Mutating a minibinder against methionine sulfoxide reductase MsrB

Target, peptide methionine sulfoxide reductase MsrB: MSKADKIDKSGQAKSTVSEAEWRKKLTPEQFHVTREHGTERAFSHPYYQDKRAGMYRCVCCGAPLFNSDTKYDSGTGWPSFYAPAGKEAVSEHEDRKFFMRRTEVRCAKCEAHLGHVFPDGPEPTGARYCINGVALELDPDEHGGKSGA

Starting binder, 81 residues: DKEYEKLFNNLTEEDVYDLGMMLNPKEFNELILKFLSFLKEGKIKLSKEQIIRILKIMYKIVPNKKTKKKVKEEIEKLESQ

In silico complex, binder last:
Amino acid sequence: MSKADKIDKSGQAKSTVSEAEWRKKLTPEQFHVTREHGTERAFSHPYYQDKRAGMYRCVCCGAPLFNSDTKYDSGTGWPSFYAPAGKEAVSEHEDRKFFMRRTEVRCAKCEAHLGHVFPDGPEPTGARYCINGVALELDPDEHGGKSGA
Amino acid sequence: DKEYEKLFNNLTEEDVYDLGMMLNPKEFNELILKFLSFLKEGKIKLSKEQIIRILKIMYKIVPNKKTKKKVKEEIEKLESQ
């Protein structure tokens, strides 16, 4: 059978990491959330209450996603941000579930599933980016200090 | 209410976490109370085991103490069955 070489092994370039490679790099929970569109259990990841200043990066590819300056306490069991790190840090994908419309948020670079965005957030944006903490890796500021007062 | 009955009778455990993420705490609390009401009215057709699993997740997520107690009481009632 076709145990032979894949036809286009020409470098299905590094920009397209295989599922097997992600499974090796990521923990099972990270993989389930970011590659299989799962949702972490509420209150299970410490980032929902982490106050350290820094950049929350994609756990899969390291791209900057959310600055701690936009993080706030939404009263949910998931980390919440009112804006991404930049306009092109994340991509938004519309879907419908529970007879409700949802907007999925993915890492723009590697398409990791991050969470969802909702229009019930605080000023200045009115947006609530509700993000799985498992999908993030905090890159703290040099001193690891809290966001400013 | 017909849409809520359809939702509740197709819930998976992960769907409950999705709803908790989607809804703010007040809205999630209201959803739980509606689920409990539908249970009392016999409108939930899920198996007893699935209902217990769903309630345990709701218990974990909901911050409201009174609702937490109601959910726990329902779990205990079903488990004593």

The site is made mostly of target loops and strands. Binder helix 1 rests on the target's aromatic loop residues Phe98 and Phe99. Helix 2 runs past target Thr39 and Arg41 and sets its Met21 among target Thr39, Trp78, Cys130, Ile131 and Asn132. None of these binders has been made or tested, so all structures and outcomes are predictions. Each mutant is built on, and compared with, the working design, meaning the best binder so far.

The predicted binding outcome for Leu7→Tyr is a loss. In helix 1, Leu7 lies against target Phe98 and Phe99, whereas the mutant cannot be placed reliably. A larger, hydroxyl-bearing ring may fit poorly between those hydrophobic side chains. Leucine stays.

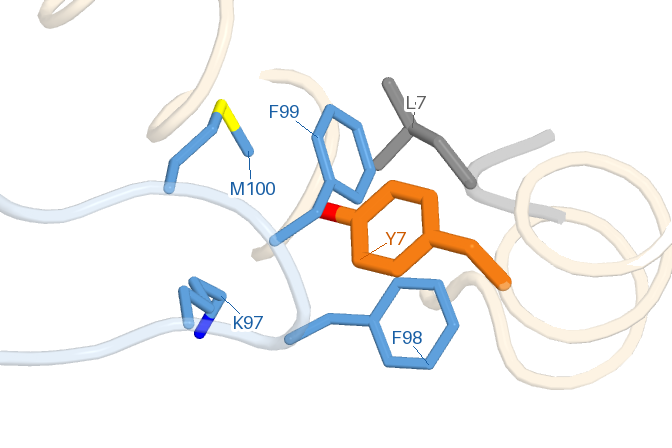
Leu7→Tyr near target Phe98 and Phe99, with the old side chain gray, the new one orange and target residues blue. Dashes in these pictures mark polar contacts in a single prediction; a bond that most other predictions lack is treated as absent in the text.

With Asp18→Asn/Leu19→Met/Met21→Val/Pro25→Thr, the modelled association seems to deteriorate, and the binding mode becomes uncertain. Asparagine cannot keep binder Asp18's salt bridge to target Lys97, and valine lacks methionine's reach toward target Trp78. Either could matter, but neither is isolated.

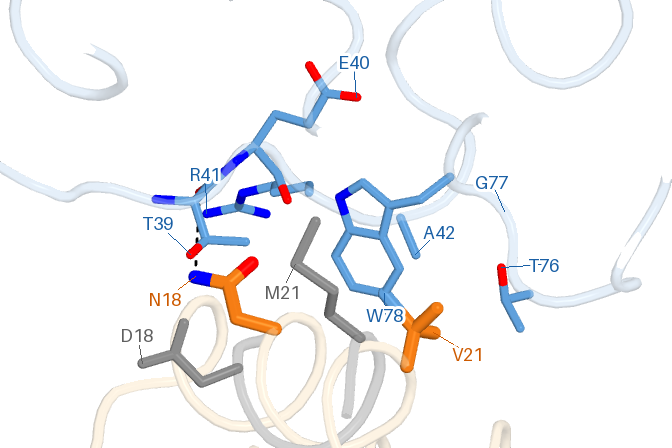
Met21→Val and Asp18→Asn near target Thr39 and Trp78.

When Glu3→Asp/Tyr17→Ala/Met21→His/Lys60→Asp is modelled, the complex is about as stable as before, and the starting binder is retained. Alanine removes the ring that lies on target Thr39 and Arg41, and histidine makes binder position 21 more polar. With no dependable structure, contacts cannot explain the tie.

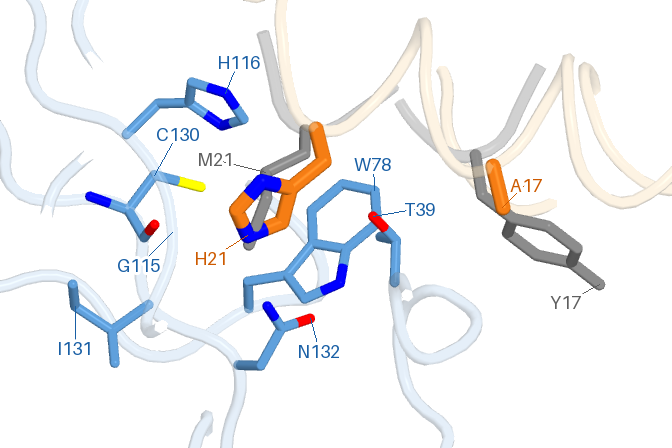
Met21→His and Tyr17→Ala near target Thr39, Trp78 and Cys130.

On this prediction, Tyr17→Asn would make binding stronger. Where tyrosine leans on target Thr39 and Arg41, asparagine hydrogen-bonds from helix 2 to the backbone of target Thr39, Glu40 and Ala42 while still touching Arg41. A short amide apparently suits this loop's exposed peptide groups, even though binder Glu14 loses its own bond to that backbone. This mutant becomes the working design.

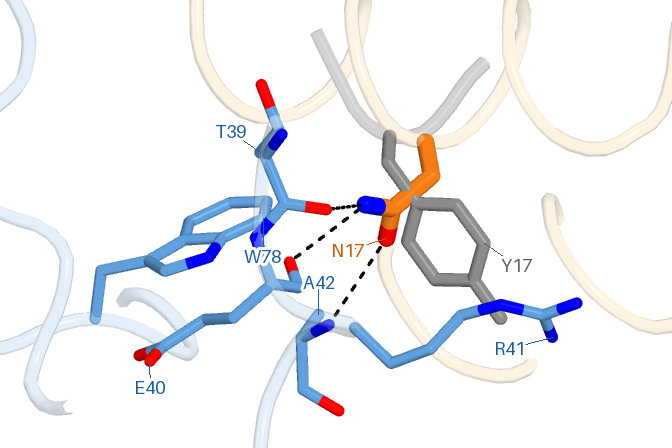
Tyr17→Asn beside target Thr39, Glu40, Arg41 and Ala42.

For Leu7→Arg/Asn17→Tyr/Asp18→Ser/Ile57→Tyr, the computed outcome is a large loss, with no trustworthy placement. The mutant gives up the amide that binds the target backbone and puts a charge where leucine meets target Phe98 and Phe99. Both are plausible costs.

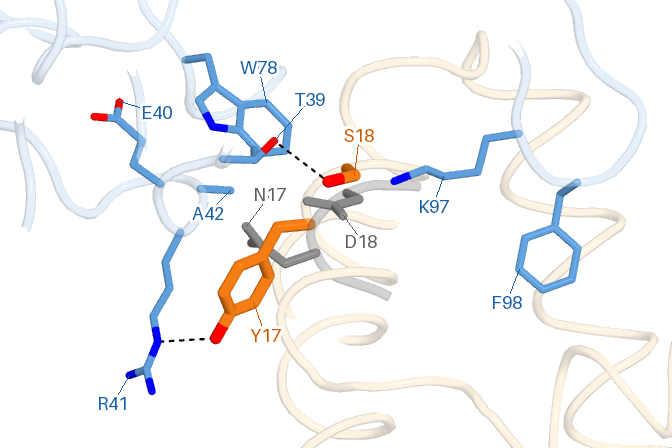
Asn17→Tyr and Asp18→Ser near target Thr39, Arg41 and Lys97.

With Leu7→Met/Leu19→His/Gly20→Met/Met21→Tyr, the predicted association deteriorates sharply. Binder Gly20 grazes target Trp78 and binder Met21 is already well surrounded, so enlarging both may crowd helix 2 off the site. No clear complex emerges to confirm this.

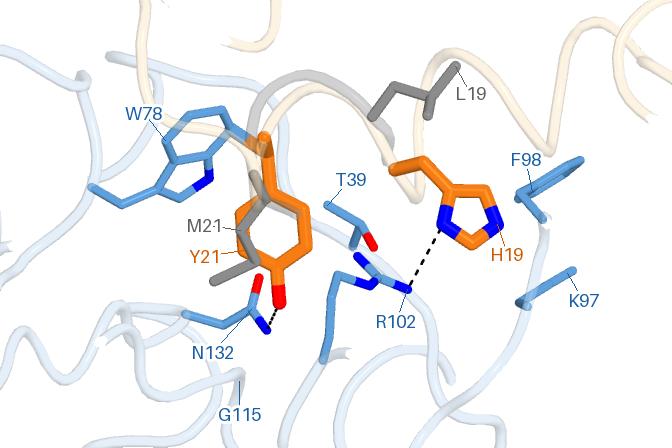
Met21→Tyr and Leu19→His near target Trp78, Phe98 and Asn132.

Modelling Tyr4→Phe/Glu14→Val leaves the complex essentially unaffected, and neither mutation is kept. Phenylalanine meets target Phe99 as tyrosine does, while valine drops the hydrogen bond to target His32. The tyrosine hydroxyl and that bond both look dispensable.

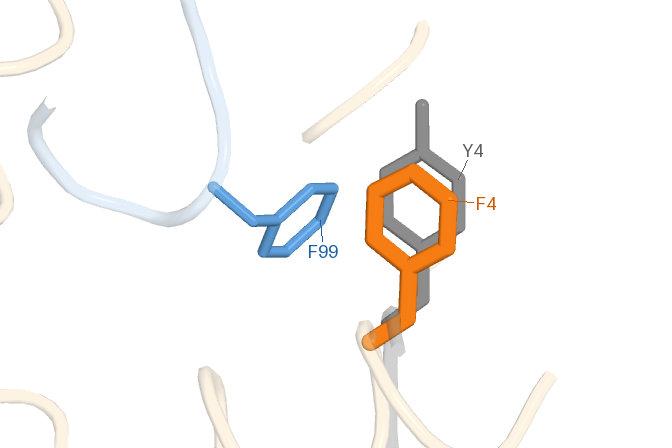
Tyr4→Phe beside target Phe99.

Leu19→Tyr/Asn24→His is expected to make binding weaker. Binder Leu19 sits against target Phe98 and Met100, and Asn24, in the following loop, skims target Asp120 and Arg128. The new rings may be awkward to accommodate, though the mutant's placement is unresolved.

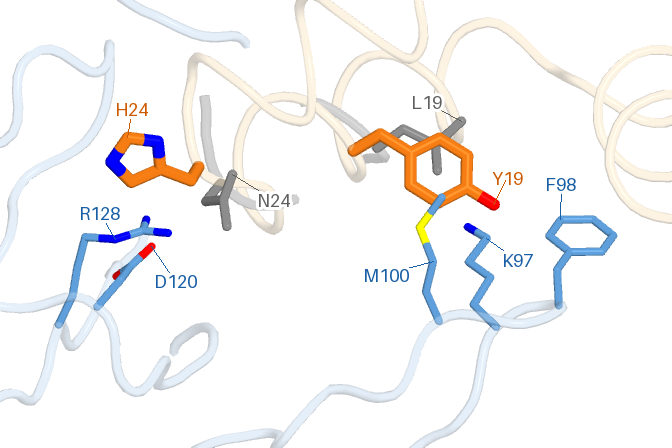
Leu19→Tyr and Asn24→His near target Phe98, Met100, Asp120 and Arg128.

The predicted outcome for Glu3→Pro/Tyr4→Phe/Leu7→Phe/Gly20→Ser, relative to the working design, is a loss. Binder positions 3, 4 and 7 all let go of target Phe99, although the new Phe7 holds target Phe98 and the new Ser20 meets target Trp78. Proline may disturb the start of helix 1, or the bulkier Phe7 may displace it.

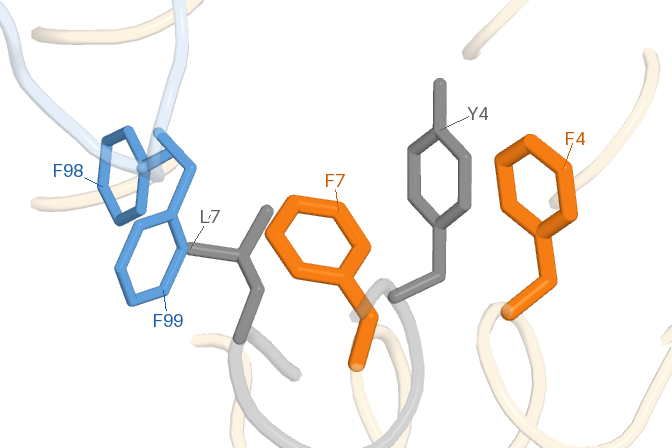
Leu7→Phe and Tyr4→Phe near target Phe98 and Phe99.

With Glu3→Phe, the modelled association seems to hold. Glutamate touches target Phe99, but phenylalanine finds no lasting partner, suggesting that this contact at the tip of helix 1 is worth little. The working design is unchanged.

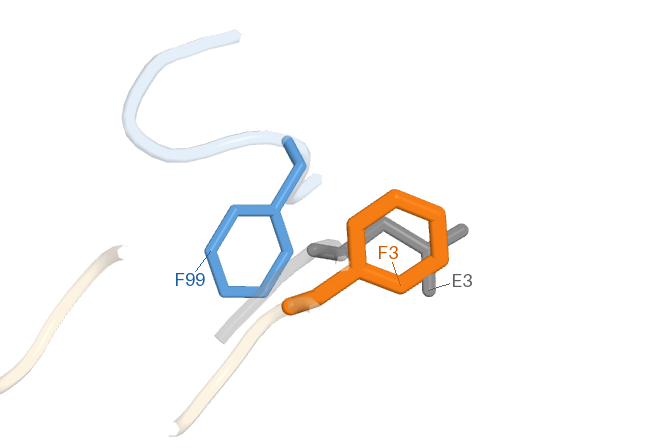
Glu3→Phe near target Phe99.

When Glu3→Arg/Asp18→Ser is modelled, the complex is stabilized, and both mutations are carried forward. Arginine keeps the contact with target Phe99. Serine only brushes target Thr39, giving up aspartate's hydrogen bond there, its salt bridge to target Lys97 and its contact with target Phe98. The contacts do not explain the gain, though a partly buried carboxylate may cost more in lost hydration than it returns.

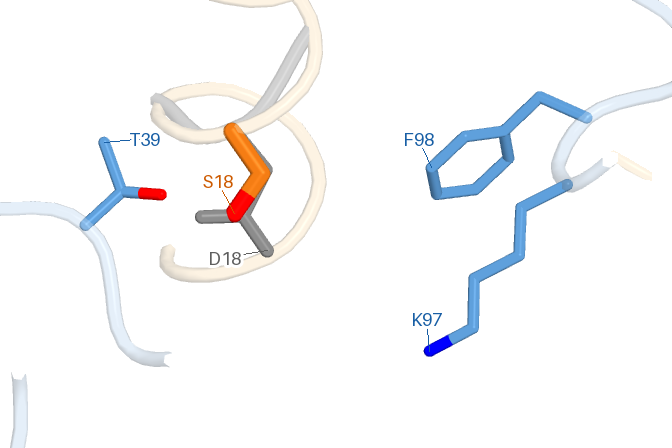
Asp18→Ser near target Thr39, Lys97 and Phe98.

On this prediction, Leu19→His/Lys60→Met would make binding much weaker, leaving no well-defined complex. A polar ring replaces the leucine on target Phe98 and Met100, and helix 4 loses the lysine lying along target Phe43. The damage could come from either change or from the pair.

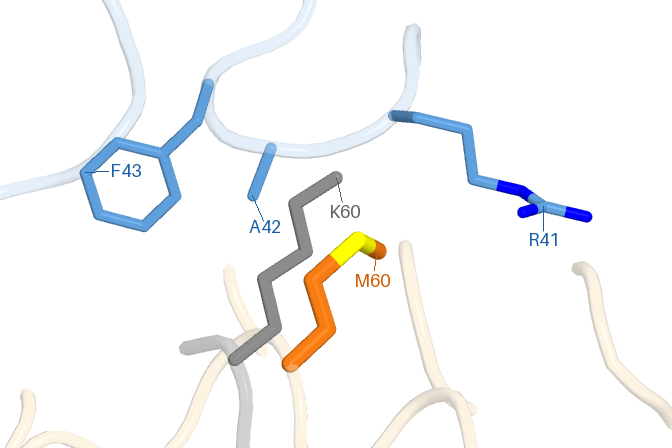
Lys60→Met near target Arg41, Ala42 and Phe43.

The computed outcome for Arg3→Leu/Glu13→Asp/Asn17→Met/Leu19→Met is a heavy loss. The mutant cannot be positioned with confidence, but a methionine side chain cannot replace binder Asn17's hydrogen bonds to the target backbone, which is a likely contributor.

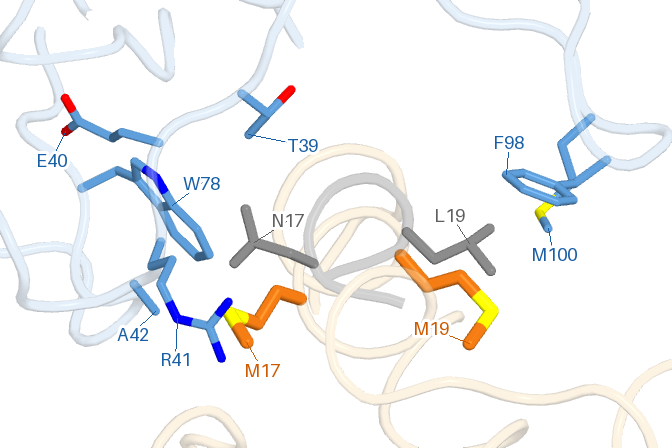
Asn17→Met and Leu19→Met near target Thr39, Glu40, Ala42 and Phe98.

With Asn24→Ser/Pro25→Ile/Lys34→Arg/Pro63→Leu, the predicted association seems to improve, and this becomes the working design. Glancing contacts firm up: binder Ser24 settles on target Phe118, and Ile25, at the start of helix 3, lies against target Arg128. Its backbone also hydrogen-bonds to target Asp120, plausibly through the amide hydrogen that proline lacks. Binder Leu63 reaches from a loop to target Gly75, while binder Arg34 stays off the interface. Elsewhere, binder Tyr4 picks up target Met100, and the hydrogen bonds to target His32 and Thr39 lapse. Credit belongs to the set as a whole.

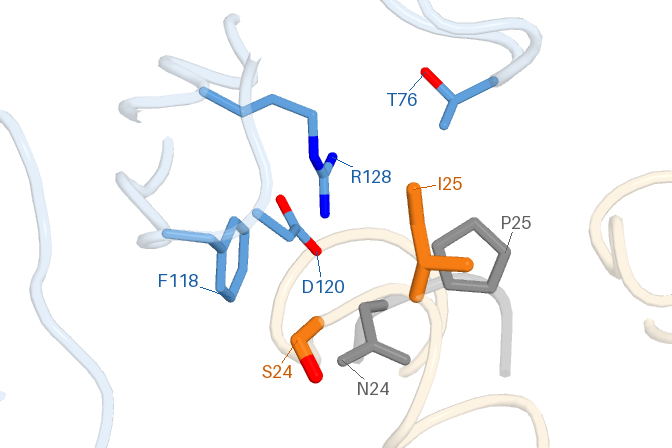
Pro25→Ile and Asn24→Ser near target Phe118, Asp120 and Arg128.

When Glu14→Gln/Asn17→His/Leu23→Ala/Leu63→Arg is modelled, stability is about the same, so the set is not adopted. Histidine keeps the bond to target Ala42's backbone but not Glu40's, and alanine gives up leucine's packing on target Met100 and Arg102. Glutamine's new bond to the backbone of target Thr39 and arginine's added contact with target Thr76 may compensate.

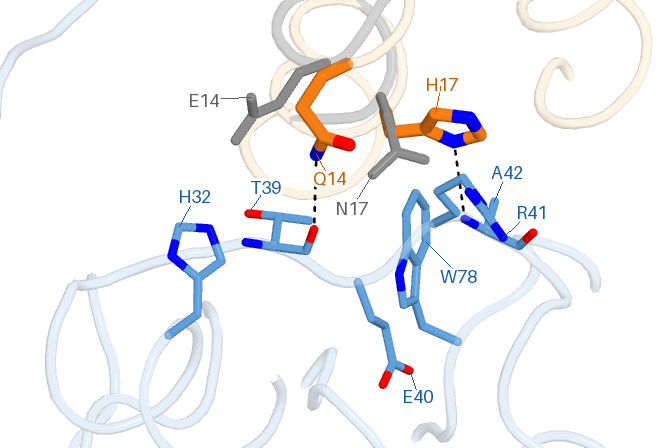
Asn17→His and Glu14→Gln near target His32, Thr39, Arg41 and Ala42.

Leu19→Ile/Leu23→Arg/Ile25→Tyr/Glu27→Asn is predicted to make binding far weaker. The binder shifts, and its Arg23, though bonded to the backbone of target Ser74, ends up near the like charge of target Arg128. Tyrosine loses the hold on target Asp120 and Arg128, and asparagine loses binder Glu27's salt bridge to target Arg102. Added positive charge probably suits this arginine-bearing patch poorly.

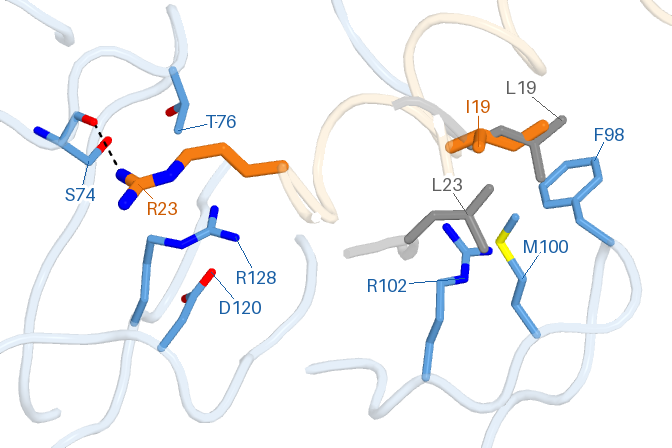
Leu23→Arg and Leu19→Ile near target Ser74, Phe98 and Arg128, with the old binder overlaid on the new pose.

The predicted binding outcome for Leu19→His/Lys26→Arg is a wash, and the working design stands. Histidine keeps leucine's contact with target Phe98, though binder Asp15 loses its own, and binder position 26 has no steady partner either way. Histidine is therefore tolerable here, hinting that its earlier loss alongside Lys60→Met reflects that second mutation or the older background.

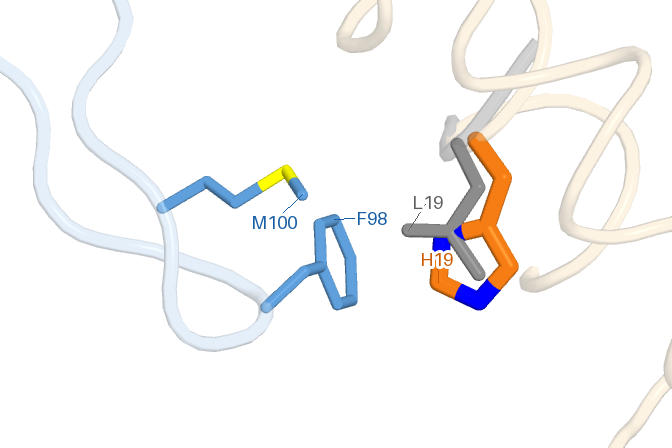
Leu19→His beside target Phe98 and Met100.

With Asp15→Ala/Ser18→Asn/Met21→Trp/Ile25→Lys, the modelled association seems to deteriorate badly, and no reliable arrangement is found. Tryptophan may overfill the space beside target Trp78 and Cys130, and lysine could be repelled by target Arg128.

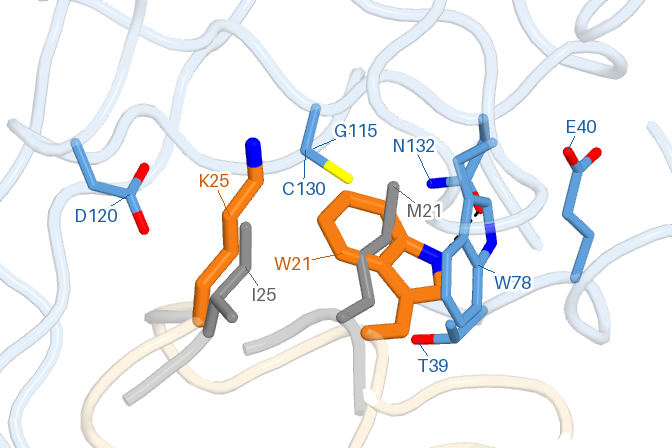
Met21→Trp and Ile25→Lys near target Trp78, Asp120 and Cys130.

When Arg3→Met/Leu23→Glu/Ser24→Arg/Ile25→His is modelled, the complex is strongly destabilized. Binder position 23 trades target Met100 and Arg102 for Phe118 and Pro119, the new arginine only grazes target Asp120, and histidine makes no steady contact. Binder Met21 also loses target Ile131 and Asn132. Hydrogen bonds gained along helix 2 apparently cannot offset these losses, and the mutant is dropped.

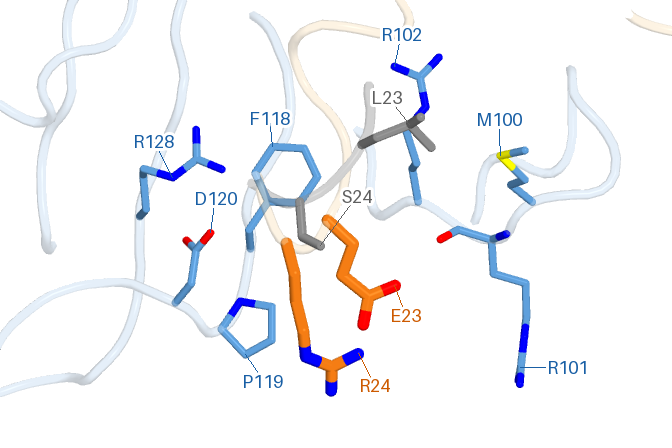
Leu23→Glu and Ser24→Arg near target Arg102, Phe118, Pro119 and Asp120.

The best design overall carries Glu3→Arg/Tyr17→Asn/Asp18→Ser/Asn24→Ser/Pro25→Ile/Lys34→Arg/Pro63→Leu. It is predicted to bind far better than the starting binder, with a confidently modelled interface.

Final binder: DKRYEKLFNNLTEEDVNSLGMMLSIKEFNELILRFLSFLKEGKIKLSKEQIIRILKIMYKIVLNKKTKKKVKEEIEKLESQ

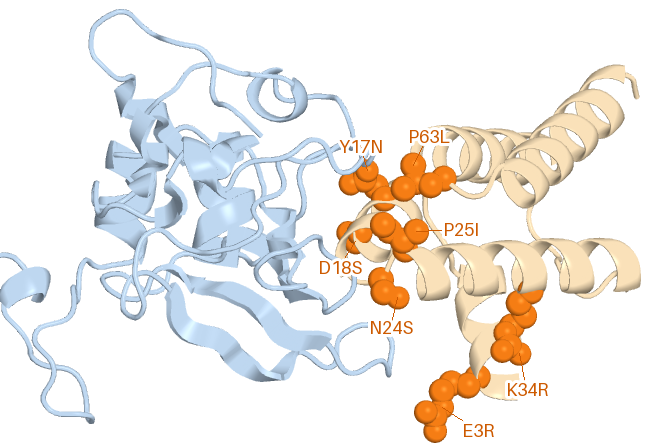
The whole final complex, with the target pale blue, the binder pale orange and side chains that differ from the start as orange spheres.

The predictions favor a small amide at binder position 17, hydrogen-bonded to the target backbone at Glu40 and Ala42. This is the only gain traced to a single mutation. They also favor a slim, flexible methionine at 21 beside target Trp78 and Cys130, since every mutant replacing it, always among other changes, lacks a reliable pose. Binder Tyr4, Leu7, Leu19 and Met22 cover the target loop around Phe98 and Phe99 with largely nonpolar surface, with some latitude at 4 and 19.

On the evidence of grouped mutations, the predictions prefer a small neutral serine at binder position 18, then Leu23, Ser24, Ile25 with its available backbone amide, and acidic Glu27 facing the target patch of Arg102, Phe118, Asp120 and Arg128. Binder Lys60, Ile61 and Leu63 complete the interface at target Phe43, Ala42 and Gly75. The changes to avoid in the binder appear to be tyrosine at 7, a return to tyrosine or a nonpolar side chain at 17, large aromatics at 21, and charged residues at 23 to 25.